# Fitting a nanobody to an archaeal acylphosphatase

How does a binder grip a surface where greasy side chains sit among polar ones and exposed backbone? It must cover the former without stranding the latter, which lose their hydrogen bonds to water when buried. This site on an archaeal acylphosphatase, spanning the end of a helix, nearby loops and a strand, posed that problem for a nanobody. Every structure and binding outcome here came from computation rather than experiment.

The target: MQCNVKLYGIVQGVGFRERTRRMAKSLNLKGWVKNMKDGSVEAMIQGDPDSVEKLIQYCTSEIPNALVTDVKKRYVVEEEFDNFKIIK

The starting nanobody: QVQLVESGGGLVQAGGSLRLSCAASGSTNIINKAGWYRQAPGKERELVAAILGPDGTTYYADSVKGRFTISRDNAKNTVYLQMNSLKPEDTAVYYCAALLIGFFRVYWGQGTQVTVSS

In silico complex, binder last:
């Protein structure tokens, strides 16, 4: 399964991408996470469906000092990923 | 079901004060994080103030720093926005957004109108 996720709110400058990367690796998920110019965070998440949902829930509600007020998900065709990385 | 009920809006003269309240109902779970947003006619919704967790970390927009104070009362499961030294440019509909402990999404209130006359 592969899901594109856009997260809005207080999500930049709070360690969001690093916490997402660490949780993604612990869940054996692949893809990337990136800060967007509009202040949102975008992630591409590939792996086991239950693990993808766990990562989305973690990002939405469990990252310290973040406040996620809107989440937009889109399921997409799988690509080839070998890790989970932060894109600058 | 969880509902956020805002109150405390109204009409006030410039230089005056209002206190907005946002009470969570329909659950016994405590508010973990909360924010106040506002939207004036023809403008985008903007973040005004937030409490970002149980340690009391707060955020304020530059336009309200020193005038507005966000706080909470866990016993009443309520978040407050104390608004002092109000200006006509503070006129907007104010919305509260909150994440309750044990929940994985933010709930929004329906908004309360604040009107500051010169």
């Amino acid at each position: 399964m592969q899901c594109n996720v856009k997260l809005y709110g207080i999500v930049q400058g709070v360690g969001f991408r690093e916490r997402t990367r660490r949780m993604a690796k612990s869940l054996n998920l692949k893809g990337w996470v990136k800060n967007m110019k509009d202040g949102s965070v975008e992630a591409m998440i590939q792996g086991d469906p239950d693990s993808v949902e766990k990562l989305i829930q973690y990002c939405t509600s469990e990252i310290p000092n973040a406040l996620v007020t809107d989440v937009k998900k889109r399921y997409v065709v799988e690509e080839e990923f070998d890790n989970f990385k932060i894109i600058k | 079901q969880v509902q956020l009920v805002e109150s405390g809006g109204g009409l006030v003269q410039a230089g005056g004060s209002l206190r907005l309240s946002c009470a969570a109902s329909g659950s016994t779970n405590i508010i973990n994080k909360a924010g106040w947003y506002r939207q004036a006619p023809g403008k985008e919704r903007e973040l005004v103030a937030a409490i970002l967790g149980p340690d009391g970390t707060t955020y304020y927009a530059d336009s309200v720093k020193g005038r507005f104070t966000i706080s909470r009362d866990n016993a009443k499961n309520t978040v407050y926005l104390q608004m002092n030294s109000l200006k006509p440019e503070d006129t907007a509909v104010y919305y509260c957004a909150a994440l309750l402990i044990g929940f994985f999404r933010v709930y929004w209130g329906q908004g309360t109108q604040v009107t500051v006359s010169s």

Numbering runs sequentially along each chain, not by an antibody scheme. Each variant was made from, and compared with, the best design so far, called the working design.

## 1. Leucine 99 to arginine

The binder's Leu99, in CDR3, rested against Ser61 on the target's helix. Arginine here was predicted to disfavor binding. The variant could not be placed reliably, perhaps because a long, charged side chain suited the spot less than a compact, nonpolar one.

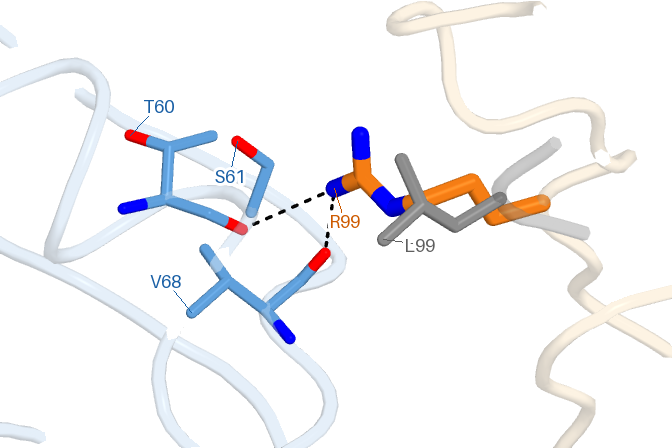
Leucine 99 to arginine near target Thr60, Ser61 and Val68, with the old side chain gray, the new one orange and target residues blue. In every panel, a dashed line is a polar contact in that particular model; some don't hold up in repeat predictions, and the text doesn't count them.

## 2. Glycine 35 to leucine, aspartate 55 to arginine

In the binder, CDR1's Gly35 grazed target Leu67, and CDR2's Asp55 grazed target Asn65. Relative to the working design, the pair made a poorer predicted binder. No dependable pose emerged, and either the added bulk or the charge reversal could have been responsible.

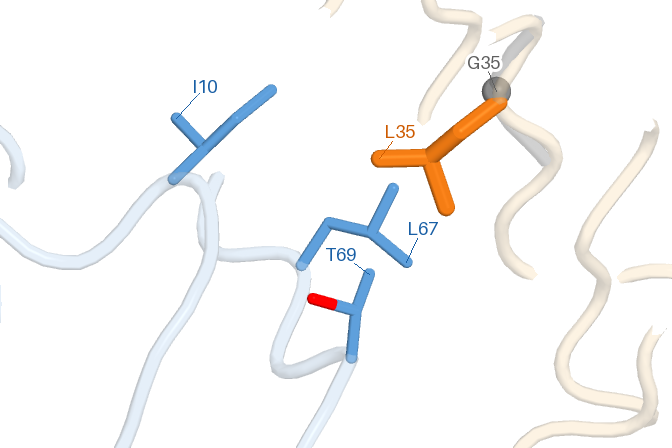
Glycine 35 to leucine, overlaid on the earlier pose beside target Ile10, Leu67 and Thr69.

## 3. Asparagine 32 to aspartate

The binder's Asn32, in CDR1, had no consistent contact with the target. All told, the aspartate variant was expected to bind more strongly, and it became the working design. Asp32 brushed target Ser61, too little contact to explain the gain.

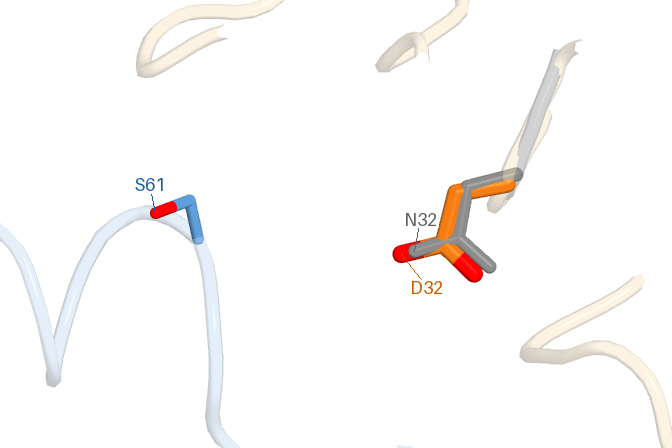
Asparagine 32 to aspartate beside target Ser61.

## 4. Leucine 52 to isoleucine

The binder's Leu52, in CDR2, lay against the target's loop residues Ile10 and Asn65. Introducing isoleucine sharply decreased predicted affinity and left the pose uncertain. Isoleucine is similarly greasy but branches nearer the backbone, so shape probably mattered here.

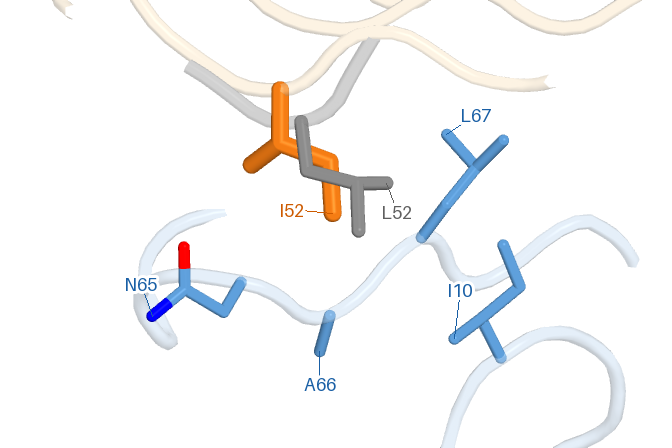
Leucine 52 to isoleucine, overlaid on the earlier pose near target Ile10, Asn65, Ala66 and Leu67.

## 5. Lysine 33 to phenylalanine

The binder's Lys33, in CDR1, hydrogen-bonded to the backbone of target Ile63 and Ala66. The phenylalanine variant was modelled as a far weaker binder than the working design, with no trustworthy pose. Its ring cannot donate hydrogen bonds, which likely left the loop's carbonyl oxygens without a partner.

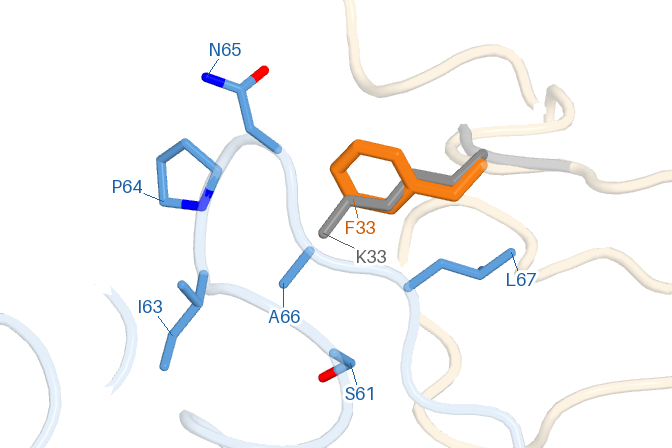
Lysine 33 to phenylalanine, overlaid on the earlier pose beside target Ser61 and the loop from Ile63 to Leu67.

## 6. Leucine 99 to isoleucine, phenylalanine 103 to tyrosine

Both CDR3 residues met target Ser61, Leu99 closely and Phe103 only lightly. Together the mutations strongly disfavored binding in the prediction, and the pose was unresolved. Altered branching or the extra hydroxyl may have disturbed the fit, but their effects could not be separated.

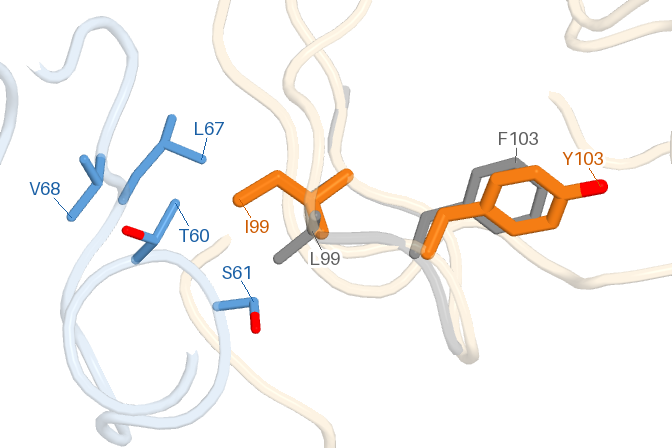
Leucine 99 to isoleucine and phenylalanine 103 to tyrosine, overlaid on the earlier pose near target Thr60, Ser61, Leu67 and Val68.

## 7. Alanine 50 to threonine, threonine 57 to glutamate

In the binder's CDR2, Ala50 skimmed target Ile10 while Thr57 leaned on target Asn65. These mutations made the nanobody a much poorer predicted binder, without a reliable placement. Crowding near Ile10 and an unpaired charge near Asn65 were both plausible causes.

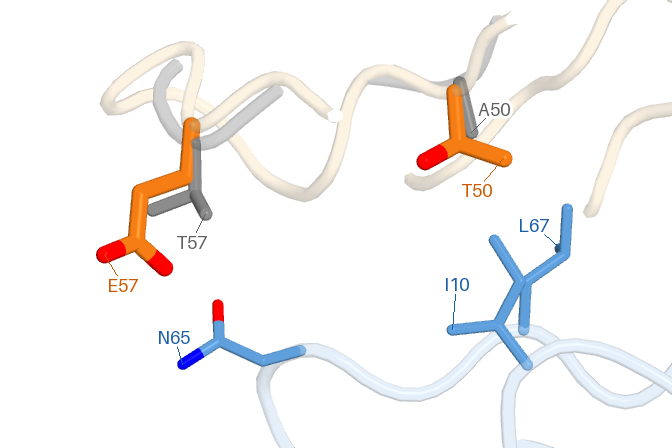
Alanine 50 to threonine and threonine 57 to glutamate, overlaid on the earlier pose near target Ile10, Asn65 and Leu67.

## 8. Lysine 33 to arginine

The binder's Lys33 supplied hydrogen bonds to the target backbone at Ile63 and Ala66. Overall, the arginine variant was computed to bind about equally well, and lysine stayed. Arg33 kept those bonds and also lay against target Leu67, suggesting that either long, positive donor could serve this loop.

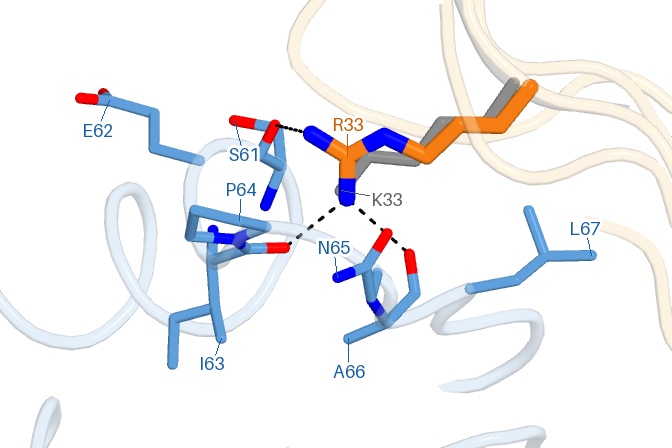
Lysine 33 to arginine beside target residues Ser61 through Leu67.

## 9. Valine 106 to isoleucine

The binder's Val106, in CDR3, sat against Thr69 on the target's strand. Introducing isoleucine lowered the expected affinity, and the pose became doubtful. There may have been no room for the extra carbon.

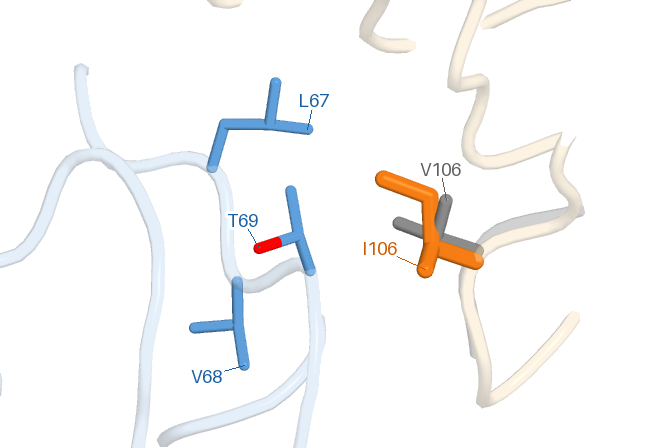
Valine 106 to isoleucine near target Leu67, Val68 and Thr69.

## 10. Glycine 35 to alanine

The binder's Gly35 made only glancing contact with target Leu67. The alanine variant was a stronger predicted binder than the working design and replaced it. Contact with Leu67 stayed light, so the reason was unclear. A methyl group might have steadied the backbone or filled a gap too small for leucine.

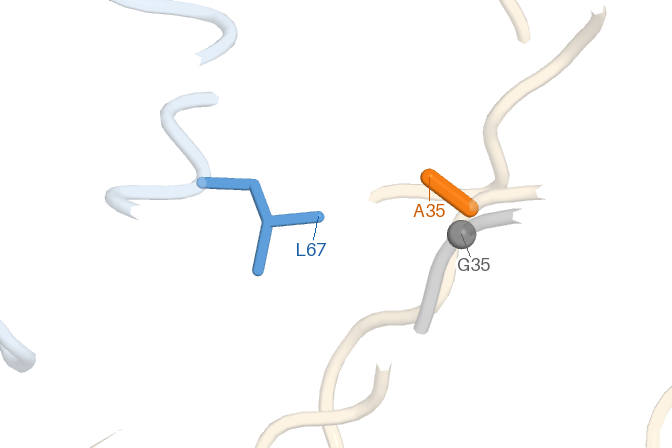
Glycine 35 to alanine beside target Leu67.

## 11. Phenylalanine 103 to alanine, phenylalanine 104 to arginine

These CDR3 rings faced the target's helix, Phe103 grazing Ser61 and Phe104 resting on Gln57. The paired mutations were predicted to favor binding, and both were carried forward. Ala103 still brushed Ser61, while Arg104 stayed against Gln57 and added hydrogen bonds to it, including through backbone. Polar pairing plausibly suited glutamine's amide, though neither mutation was tested alone.

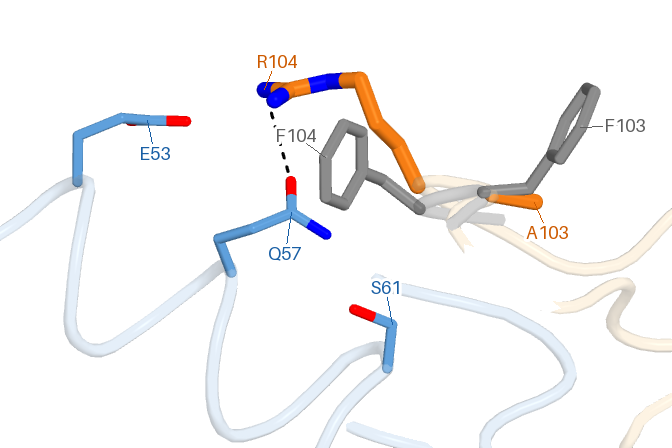
Phenylalanine 104 to arginine and phenylalanine 103 to alanine near target Glu53, Gln57 and Ser61.

## 12. Valine 106 to glutamate

The binder's Val106 now nestled against target Leu67 as well as Thr69. Relative to the working design, glutamate made a far poorer modelled binder with no settled pose. A longer, negative side chain probably fitted badly beside greasy Leu67 and near the target's acidic Asp70.

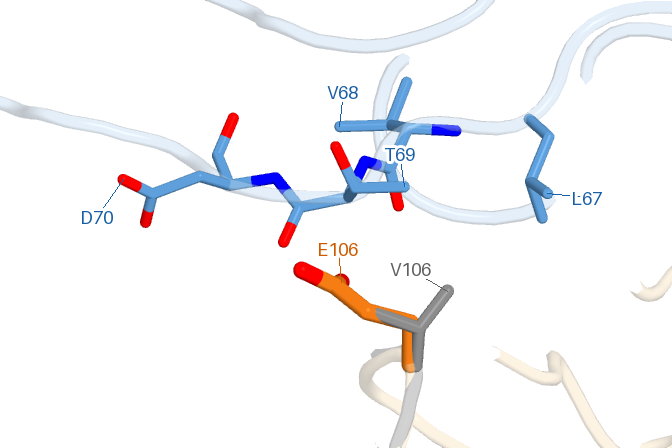
Valine 106 to glutamate, overlaid on the earlier pose near target Leu67, Val68, Thr69 and Asp70.

## 13. Threonine 28 to serine

The binder's Thr28, in CDR1, made no lasting target contact. All told, the serine variant was predicted to bind much the same, so threonine remained. Ser28 also stayed clear of the target, which likely explained the indifference.

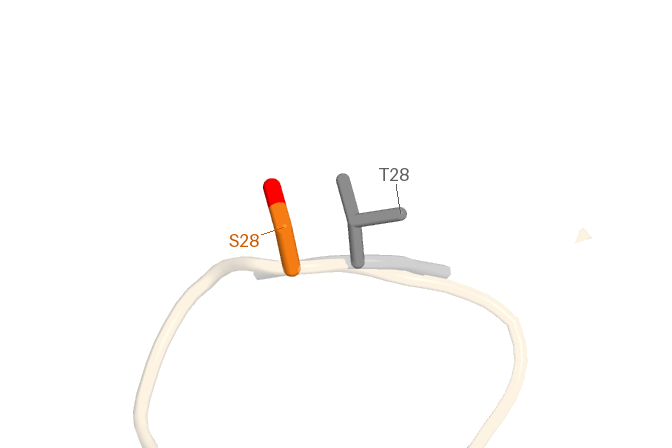
Threonine 28 to serine, with no target residue close enough to draw.

## 14. Valine 106 to alanine

The binder's Val106 pressed against target Leu67 and Thr69. Introducing alanine increased computed affinity, and this became the working design. Ala106 only skimmed target Leu67, Val68 and Thr69, but the binder's framework residue Trp108 gained a hydrogen bond to target Asp70. A smaller side chain may have let the strand settle closer, consistent with the losses from isoleucine and glutamate.

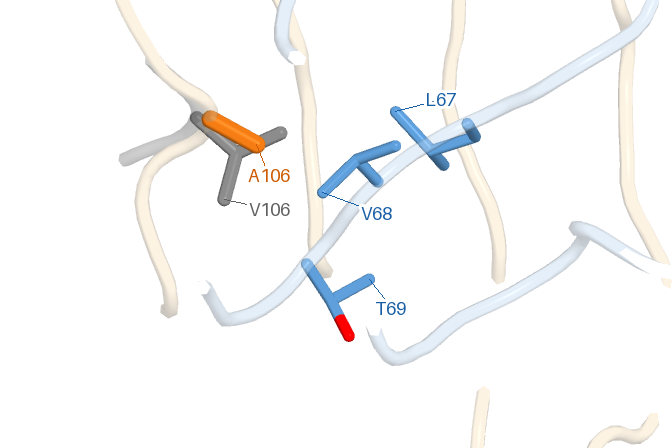
Valine 106 to alanine near target Leu67, Val68 and Thr69.

## 15. Lysine 33 to tryptophan, alanine 103 to serine

The binder's Lys33 held the backbone of target Ile63 and Ala66, while Ala103 lightly met target Ser61. This variant was expected to bind far more weakly than the working design. It adopted a different pose, with Trp33 against target Ile10 and Val14 and hydrogen-bonded to the backbone of Gln12. Ser103 had no regular contact. Losing the lysine anchor was the likelier cause, given the phenylalanine result, though serine may have contributed.

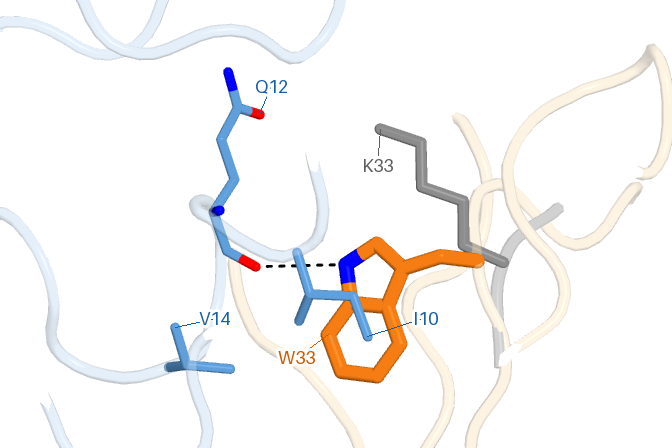
Lysine 33 to tryptophan, with the old binder overlaid on the new pose near target Ile10, Gln12 and Val14.

## 16. Leucine 99 to arginine

The binder's Leu99 still lay against target Ser61, now amid the accumulated mutations. Arginine in this setting was predicted to disfavor binding strongly, so leucine stayed. Arg99 also rested on Ser61, leaving the loss unexplained by contacts alone. Burying a charge without a partner would fit both arginine results.

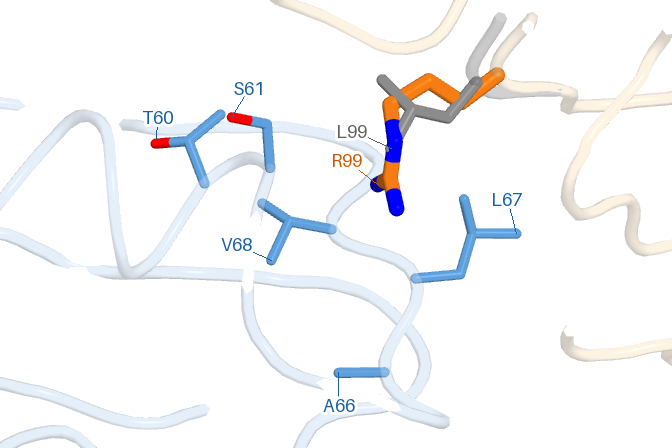
Leucine 99 to arginine near target Thr60, Ser61, Ala66, Leu67 and Val68.

## What this target wants

The best design was variant 14, which carried Asp32, Ala35, Ala103, Arg104 and Ala106. Its interface was modelled with confidence, and its predicted binding was far better than the starting nanobody's.

Its sequence: QVQLVESGGGLVQAGGSLRLSCAASGSTNIIDKAAWYRQAPGKERELVAAILGPDGTTYYADSVKGRFTISRDNAKNTVYLQMNSLKPEDTAVYYCAALLIGARRAYWGQGTQVTVSS

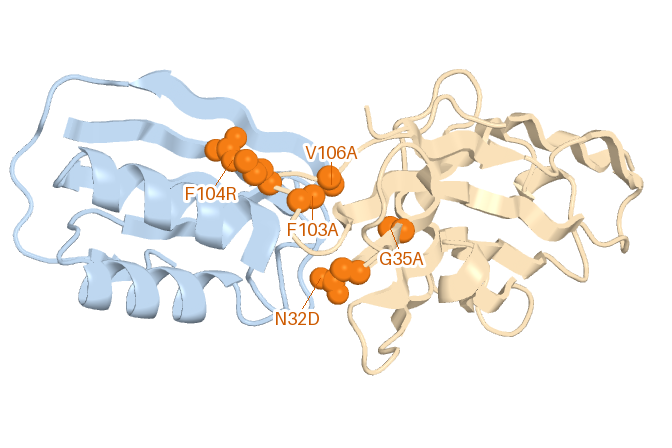
The final complex, with the target pale blue, the binder pale orange and side chains that differ from the start as orange spheres.

The predictions favored a long, positive hydrogen-bond donor at binder position 33, lysine or arginine, for the target backbone at Ile63 and Ala66. They favored leucine at 52 against target Ile10 and Asn65, and leucine at 99 against Ser61. Arg104, introduced alongside Ala103, gave target Gln57 a polar partner.

The binder's framework also contributed, though it was never varied. Leu47 covered target Ile10, Tyr37 met Thr69, and Trp108 lay against Thr69 while hydrogen-bonding to its backbone and to Asp70.

Elsewhere in the binder, the predictions preferred alanine at 35 and 106 and aspartate at 32. They argued against aromatic rings at 33, isoleucine at 52, arginine at 99, and larger or acidic side chains at 106.